Biochemist: The target is the Act minimal PKS acyl carrier protein from Streptomyces: MAEFGQAELEEIMRQSMGEDEPVDLSAQDTRTFEELGYDSLAVLEVVNRIARTYEVQLPEEELAEVKTPIGLLAFVKERLRAAA

The starting nanobody is: QVQLVESGGGLVQAGGSLRLSCAASGRTFSIFFVGWFRQAQGKEREFVATISWLFGRTYYTNSVKGRFTISRDDATNTVYLQMNSLKPEDTAIYYCAAEELDSASNDNSPSSYSYWGQGTQVTVSS

Structure prediction before any mutation:
């Protein structure tokens, strides 16, 4: 399956809001989606694209506490983590 | 960069307990997992336990489930490994390791972990 990481999330986020502004998540960025200008519809579009592209289930209830792109990156990577 | 410093190793009799500590410093919000590996003499380094930095989800190798508990203290950026019911086969050098959020690999192999402590010896006598 395709690998999911920071670059892939950045690209999905750019596409959701148009492609004028680069998204730099450098793992140090703690801003919320709201602070970055993403409303709830834009966030839903990002989540749905990740779920479809990477064939991962991202239930809305489990994402309720995920307010930041860095948090979403970690959450999705944890769901994709194979048993060791 | 992230620096990891282990402490808490030592000599203990079988059935006893030890608590290992791993203090993390530097750019710690870039961390995905912090965990413990161990290496017995003549063997390869093996995964013991890990905890996710943001969500506190824990993973353990089968041989330590029910005996070891990994936890973290966000106020001090410290990860603990509480080791109970110790056995002679737990004797090893224990290493703290951290996996970056931007790591290419996403598993519990040593190659997925970018930062390593110097190790602390745990010796369990019969």
């Amino acid at each position: 399956m395709a690998e999911f990481g920071q670059a892939e999330l950045e690209e999905i986020m750019r596409q959701s809001m148009g492609e004028d502004e680069p998204v730099d998540l450098s793992a140090q960025d703690t801003r919320t989606f709201e602070e970055l200008g993403y409303d709830s519809l834009a966030v839903l579009e990002v989540v749905n694209r990740i779920a479809r592209t990477y064939e991962v289930q991202l239930p809305e209830e489990e994402l309720a506490e995920v307010k930041t792109p860095i948090g979403l990156l970690a959450f999705v990577k944890e769901r994709l983590r194979a048993a060791a | 960069q992230v620096q990891l410093v282990e402490s808490g190793g030592g000599l203990v009799q079988a059935g006893g307990s030890l608590r290992l500590s791993c203090a993390a410093s530097g750019r710690t919000f870039s961390i995905f997992f912090v965990g413990w590996f161990r290496q017995a003499q003549g063997k390869e380094r093996e995964f013991v336990a890990t905890i996710s930095w943001l969500f506190g989800r824990t993973y353990y190798t089968n041989s330590v489930k029910g005996r070891f508990t990994i936890s973290r203290d966000d106020a001090t950026n410290t990860v603990y490994l509480q080791m109970n019911s110790l056995k002679p086969e737990d004797t090893a050098i224990y290493y703290c390791a951290a996996e970056e959020l931007d790591s290419a690999s996403n598993d519990n192999s040593p190659s997925s972990y970018s930062y390593w402590g110097q190790g602390t010896q745990v010796t369990v006598s019969s």

Where does it sit?

Structural biologist: Mainly on the target's helical stretch around A74, K77, E78 and R81, reaching loop residues A27 and Q28. Numbering is sequential along each chain, not an antibody scheme. All structures and binding effects here are predicted rather than measured.

Biochemist: Take F32L with E99I. Nanobody F32, in CDR1, rests against target A74, K77 and E78, while E99, in CDR3, forms a salt bridge with R81. Would you expect the pair to destabilise the complex?

Structural biologist: Yes, it is likely destabilised, and the variant can't be placed reliably. Losing either the ring or the charge could be responsible.

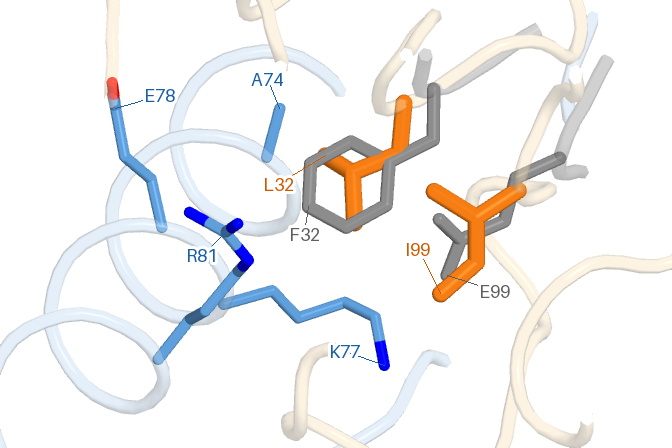
F32L and E99I near target A74, K77, E78 and R81, with old side chains gray, new ones orange and target residues blue. Here and below, any dashes link polar atoms that lie close in one sampled model; the discussion ignores those that don't recur across predictions.

Biochemist: Is F32Y with N108F neutral? CDR3's N108 hydrogen-bonds to target R81.

Structural biologist: No, it's predicted to be severely detrimental, with no dependable binding mode. Phenylalanine can't make that side-chain bond, but the added hydroxyl at 32 may also matter.

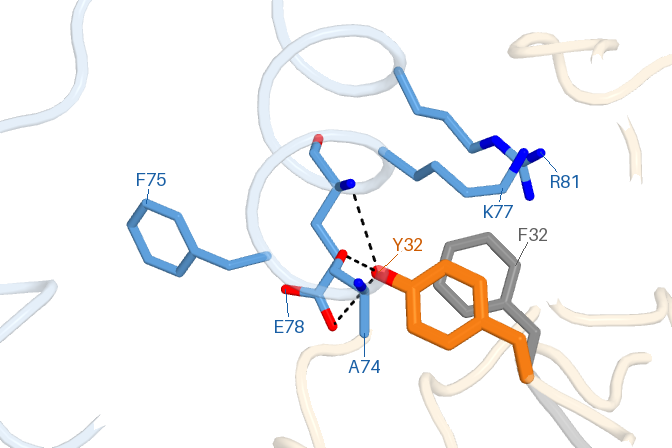
F32Y with target A74, F75, K77, E78 and R81.

Biochemist: CDR1's F33 lies against target E78 and R81. CDR3's N106 touches R81 and hydrogen-bonds to it and to the K77 backbone. Would swapping the baseline for F33L with N106L improve our hit?

Structural biologist: No, it's a predicted setback. The placement is uncertain, and this variant can't separate the two mutations.

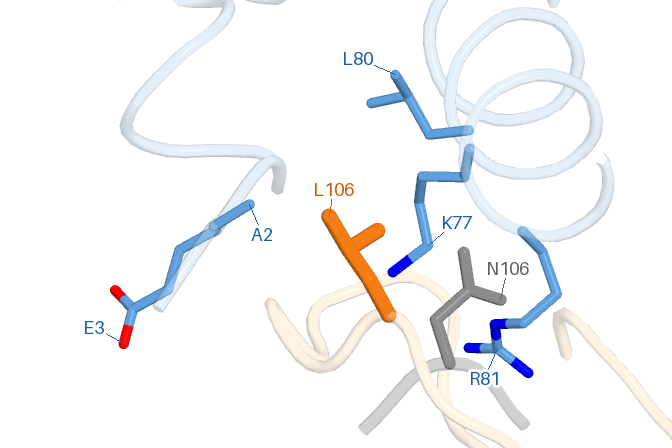
N106L with target A2, E3, K77, L80 and R81.

Biochemist: Should F33L alone go into affinity maturation?

Structural biologist: No, it seems to undermine predicted binding. There's no trustworthy geometry, but a flat ring may suit the face of target R81 better than branched leucine does.

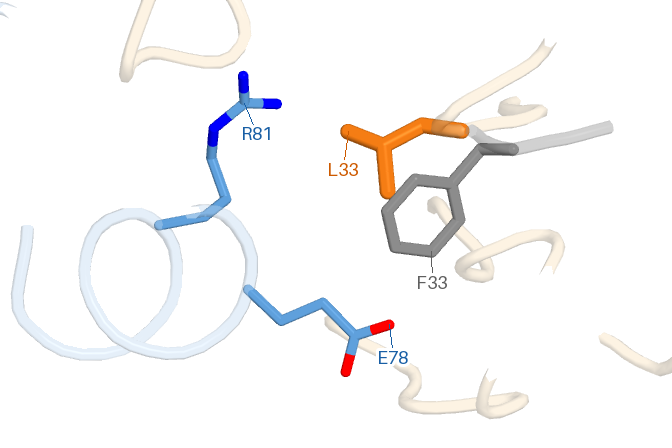
F33L with target E78 and R81.

Biochemist: CDR2's F55 covers target A74, F75 and E78. True or false: F32Y with F55R strengthens binding.

Structural biologist: False; predicted binding weakens and the orientation is unresolved. Arginine brings charge to a partly nonpolar patch, though F32Y could equally be the cause.

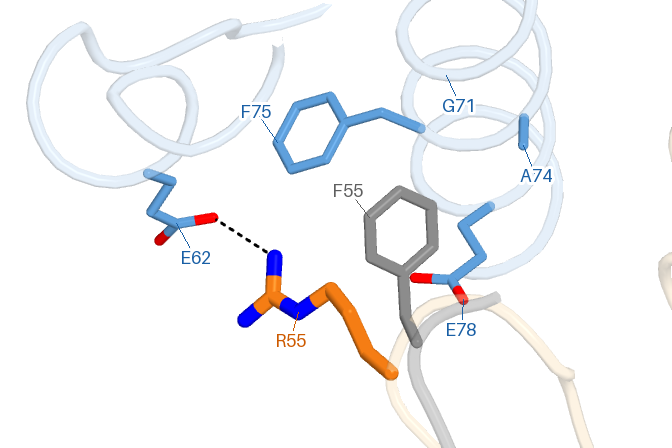
F55R with target E62, G71, A74, F75 and E78.

Biochemist: Briefly, how does E99V, replacing the salt-bridge partner of target R81, change binding?

Structural biologist: It erodes predicted binding. Valine only grazes R81, and nanobody N106 loses its hydrogen bonds to R81 and the K77 backbone, although F55 picks up target V66. The glutamate may help position R81 for its other partners.

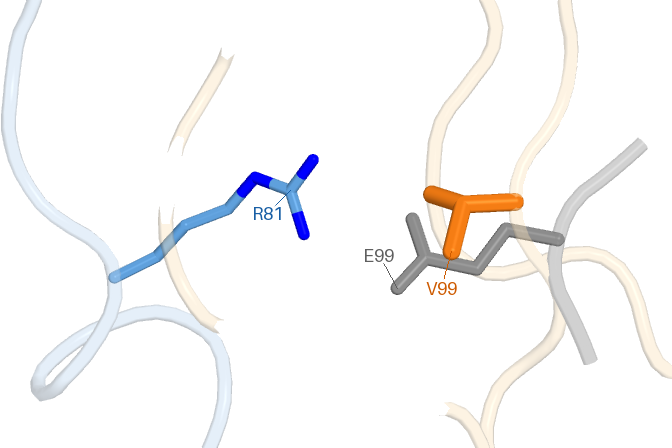
E99V with target R81.

Biochemist: F33L with N108D alters two residues that contact target R81. Would that destabilise the complex?

Structural biologist: Yes, likely, and no clear arrangement emerges. Aspartate could in principle pair with arginine, but F33L is unfavorable alone, so N108D's own effect is unknown.

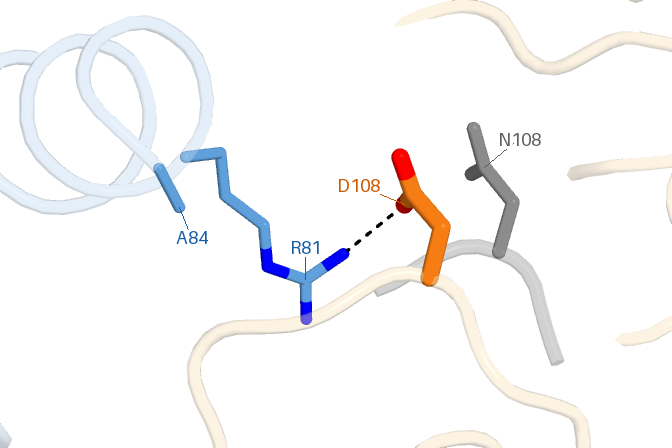
N108D with target R81 and A84.

Biochemist: In CDR2, R57 just brushes target E78, and Y59 brushes E78 and R81. Is R57I with Y59Q neutral?

Structural biologist: No, it's detrimental in the prediction, with the docking left in doubt. Such light contacts don't explain that, though losing a positive charge near E78 might contribute.

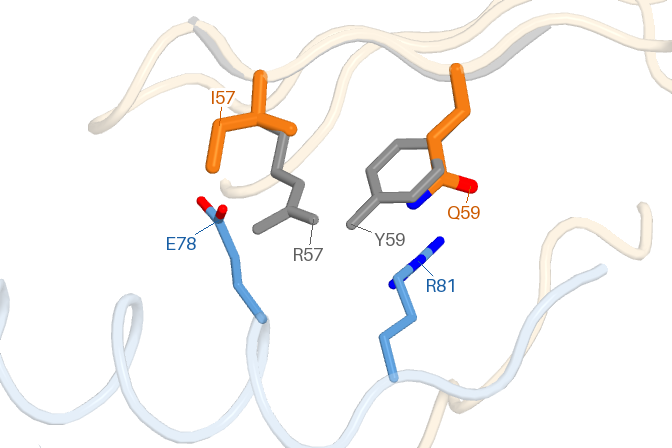
R57I and Y59Q laid onto the baseline's pose, with target E78 and R81.

Biochemist: Would N106L alone, replacing the amide that links target K77 and R81, improve on the baseline?

Structural biologist: No, expect a setback. The model gives no firm placement. Leucine is similar in size but has no polar side-chain atoms, which suggests the hydrogen bonding matters.

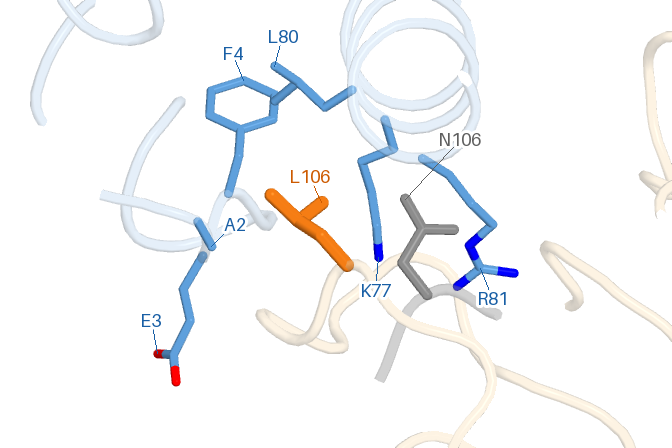
N106L with target A2, E3, F4, K77, L80 and R81.

Biochemist: Should F33W, a larger ring against target E78 and R81, go into maturation?

Structural biologist: No, modelled binding suffers, and the fit is uncertain. Since leucine also falls short, the position probably needs phenylalanine's particular size and shape.

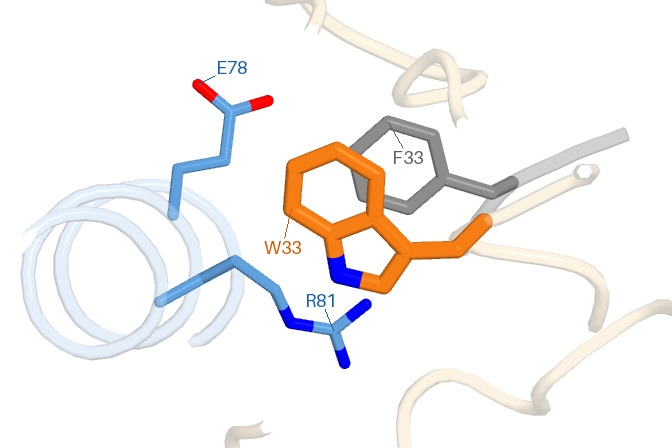
F33W with target E78 and R81.

Biochemist: CDR3's D102 hardly reaches target Q6. True or false: D102L strengthens binding.

Structural biologist: True, predicted binding improves, and this becomes the baseline. L102 nestles against target Q6, S26 and A27 and makes a backbone-to-backbone hydrogen bond with Q6. Leucine probably fills a space that is costly for a charged aspartate to enter.

Elsewhere, nanobody Y59 hydrogen-bonds to E78 and meets A82, and E99 gains a salt bridge to K77. L101 stops packing against L73 and K77, and N106 loses its K77 backbone bond.

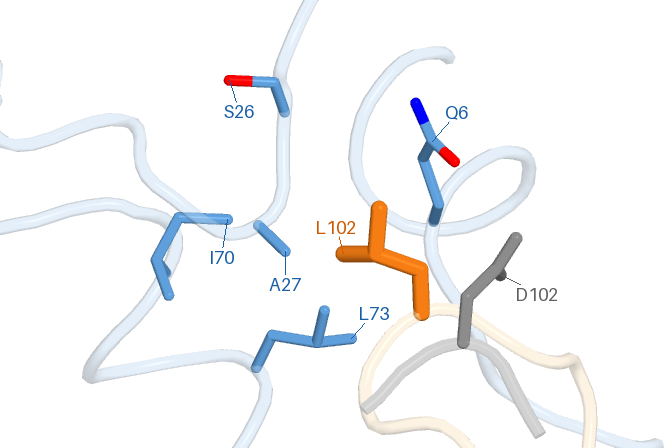
D102L with target Q6, S26, A27, I70 and L73.

Biochemist: Nanobody E99 now bridges target K77 and R81. What does E99M do to binding?

Structural biologist: It erodes predicted binding sharply, leaving no credible pose. Methionine has reach but no charge. Taken with valine, that suggests the carboxylate is what counts.

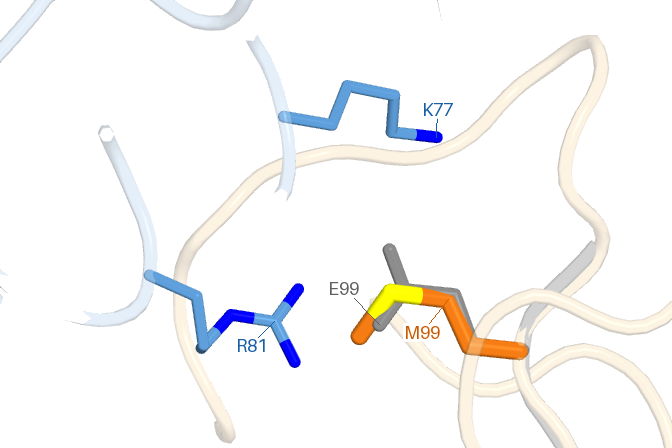
E99M laid onto the baseline's pose, with target K77 and R81.

Biochemist: CDR3's L101 touches target A74, and both L101 and S103 hydrogen-bond to K77 through the backbone. Would L101F with S103L destabilise the complex?

Structural biologist: Yes, probably severely, and its geometry is unreliable. Extra bulk might push the loop out of register with K77, but I can't blame either mutation individually.

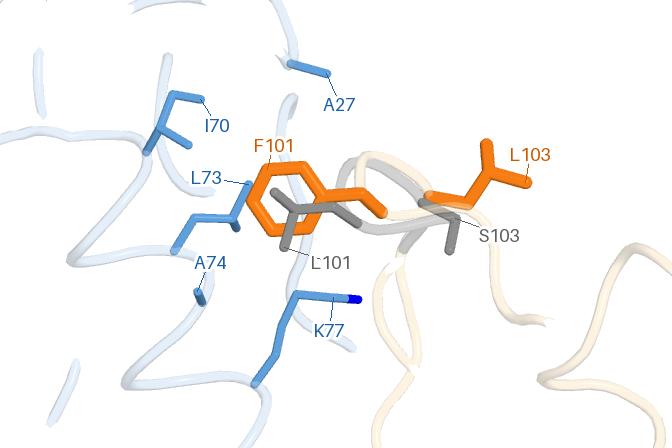
L101F and S103L with target A27, I70, L73, A74 and K77.

Biochemist: CDR1's S30 skims target A27, and CDR3's D107 has a backbone hydrogen bond to R81. Is S30Q with D107S neutral?

Structural biologist: No, it's predicted to be beneficial, and both join the baseline. Yet Q30 still only skims A27, and S107 has little contact with R81.

Nanobody N106 regains its K77 backbone bond and leans on that residue, while Y59 trades its bond to E78 for one to the A82 backbone. The E99 bridge to K77 goes, as does a backbone bond from nanobody S105 to target F4. The loops may settle better, but these mixed changes don't clearly explain the gain.

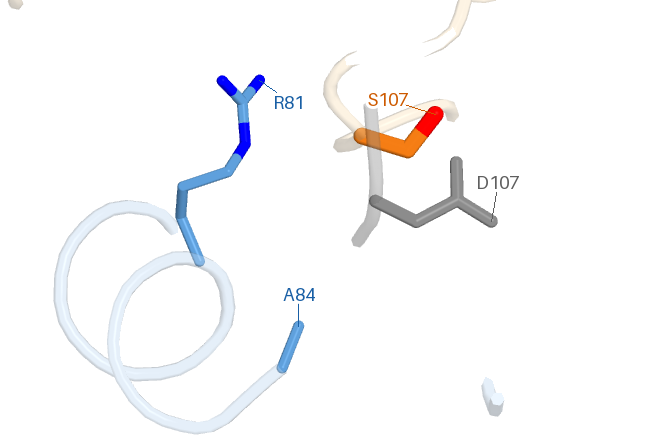
D107S with target R81 and A84.

Biochemist: In CDR2, S52 hydrogen-bonds to target E78, and F55 starts out against A74, F75 and E78. Would switching to S52N with F55V improve our hit?

Structural biologist: Yes, it's a predicted improvement and the new baseline. N52 keeps the E78 bond, V55 makes no consistent contact, and Y59 bonds to E78 again. Polar partners around E78 may matter more than the ring at 55, though neither mutation can take the credit alone.

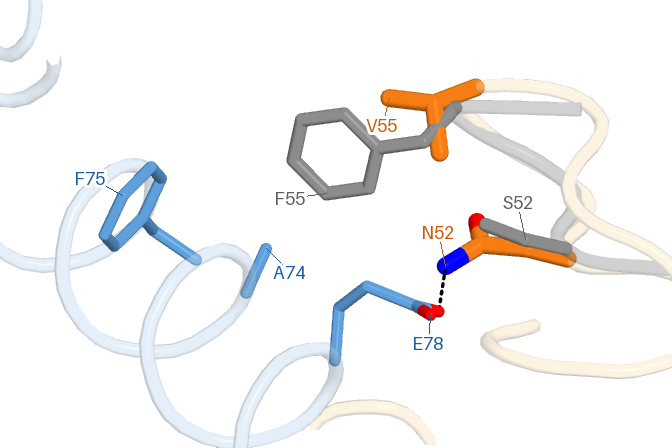
S52N and F55V with target A74, F75 and E78.

Biochemist: Should N108S, shortening a hydrogen-bond partner of target R81, go into maturation?

Structural biologist: No, it seems to undermine predicted binding badly, and no convincing pose remains. Serine is polar but may not reach R81 or support the loop as asparagine does.

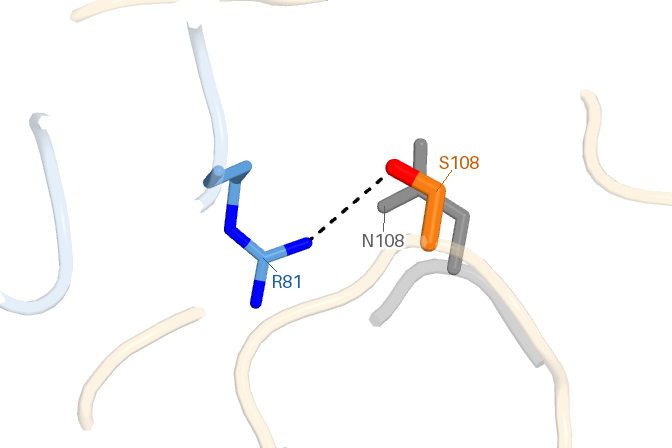
N108S with target R81.

Biochemist: Nanobody L102 sits against target Q6, S26 and A27, while CDR3's S112 is at the fringe of R81. True or false: L102T with S112A strengthens binding.

Structural biologist: False; predicted binding is much weaker. T102 keeps its packing and backbone bond with Q6 but loses S26 and A27, and A112 has no lasting contact.

Nanobody A104 and N106 gain bonds to the target's F4 backbone, and E99 bridges K77 again. However, L101 and N106 lose their bonds to K77, and N106 its bond to R81. Threonine may be too small to anchor the loop, though S112A could contribute.

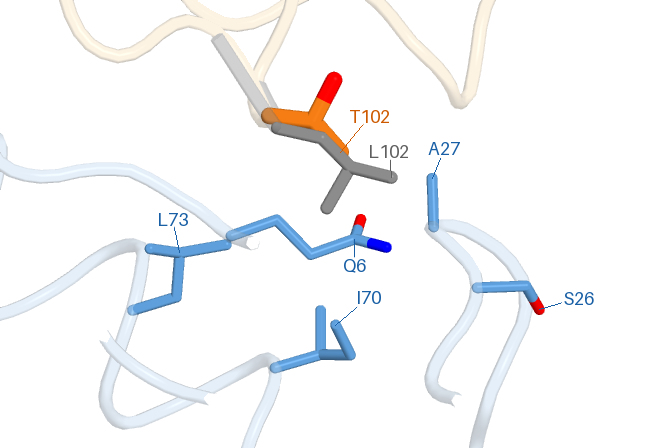
L102T with target Q6, S26, A27, I70 and L73.

Biochemist: Which design comes out best overall?

Structural biologist: The one carrying S30Q, S52N, F55V, D102L and D107S. Its interface is confidently modelled, and it is predicted to bind far better than the start: QVQLVESGGGLVQAGGSLRLSCAASGRTFQIFFVGWFRQAQGKEREFVATINWLVGRTYYTNSVKGRFTISRDDATNTVYLQMNSLKPEDTAIYYCAAEELLSASNSNSPSSYSYWGQGTQVTVSS

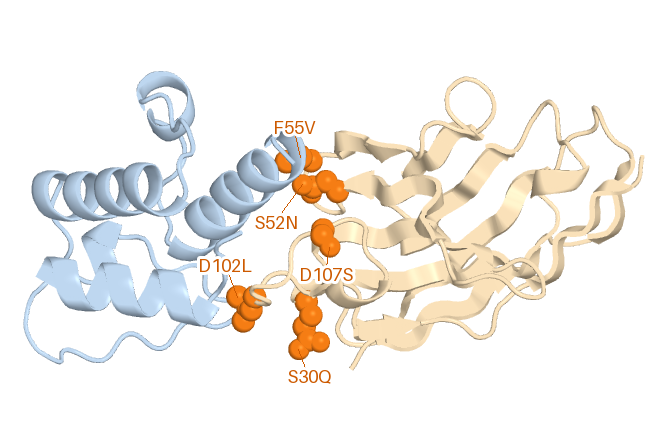
The final complex, with the target pale blue, the nanobody pale orange and side chains that differ from the start as orange spheres.

Biochemist: So what does this target want from a binder?

Structural biologist: The predictions favor surrounding target R81 with a glutamate at nanobody position 99, asparagines at 106 and 108, and phenylalanine at 33. Target K77 takes backbone hydrogen bonds from nanobody residues 100, 101 and 103, while E78 suits hydrogen-bonding partners such as N52 and Y59. Leucine at 102 adds a nonpolar anchor against target Q6, S26 and A27. Nanobody F29 covers A27 and Q28, and F32 and L101 cover A74.

They disfavor nonpolar replacements at 99 or 106, serine at 108, and leucine or tryptophan at 33. Changing 32, enlarging 101 and 103, replacing 57 and 59, or putting threonine at 102 also looks risky, though that evidence comes only from paired mutations.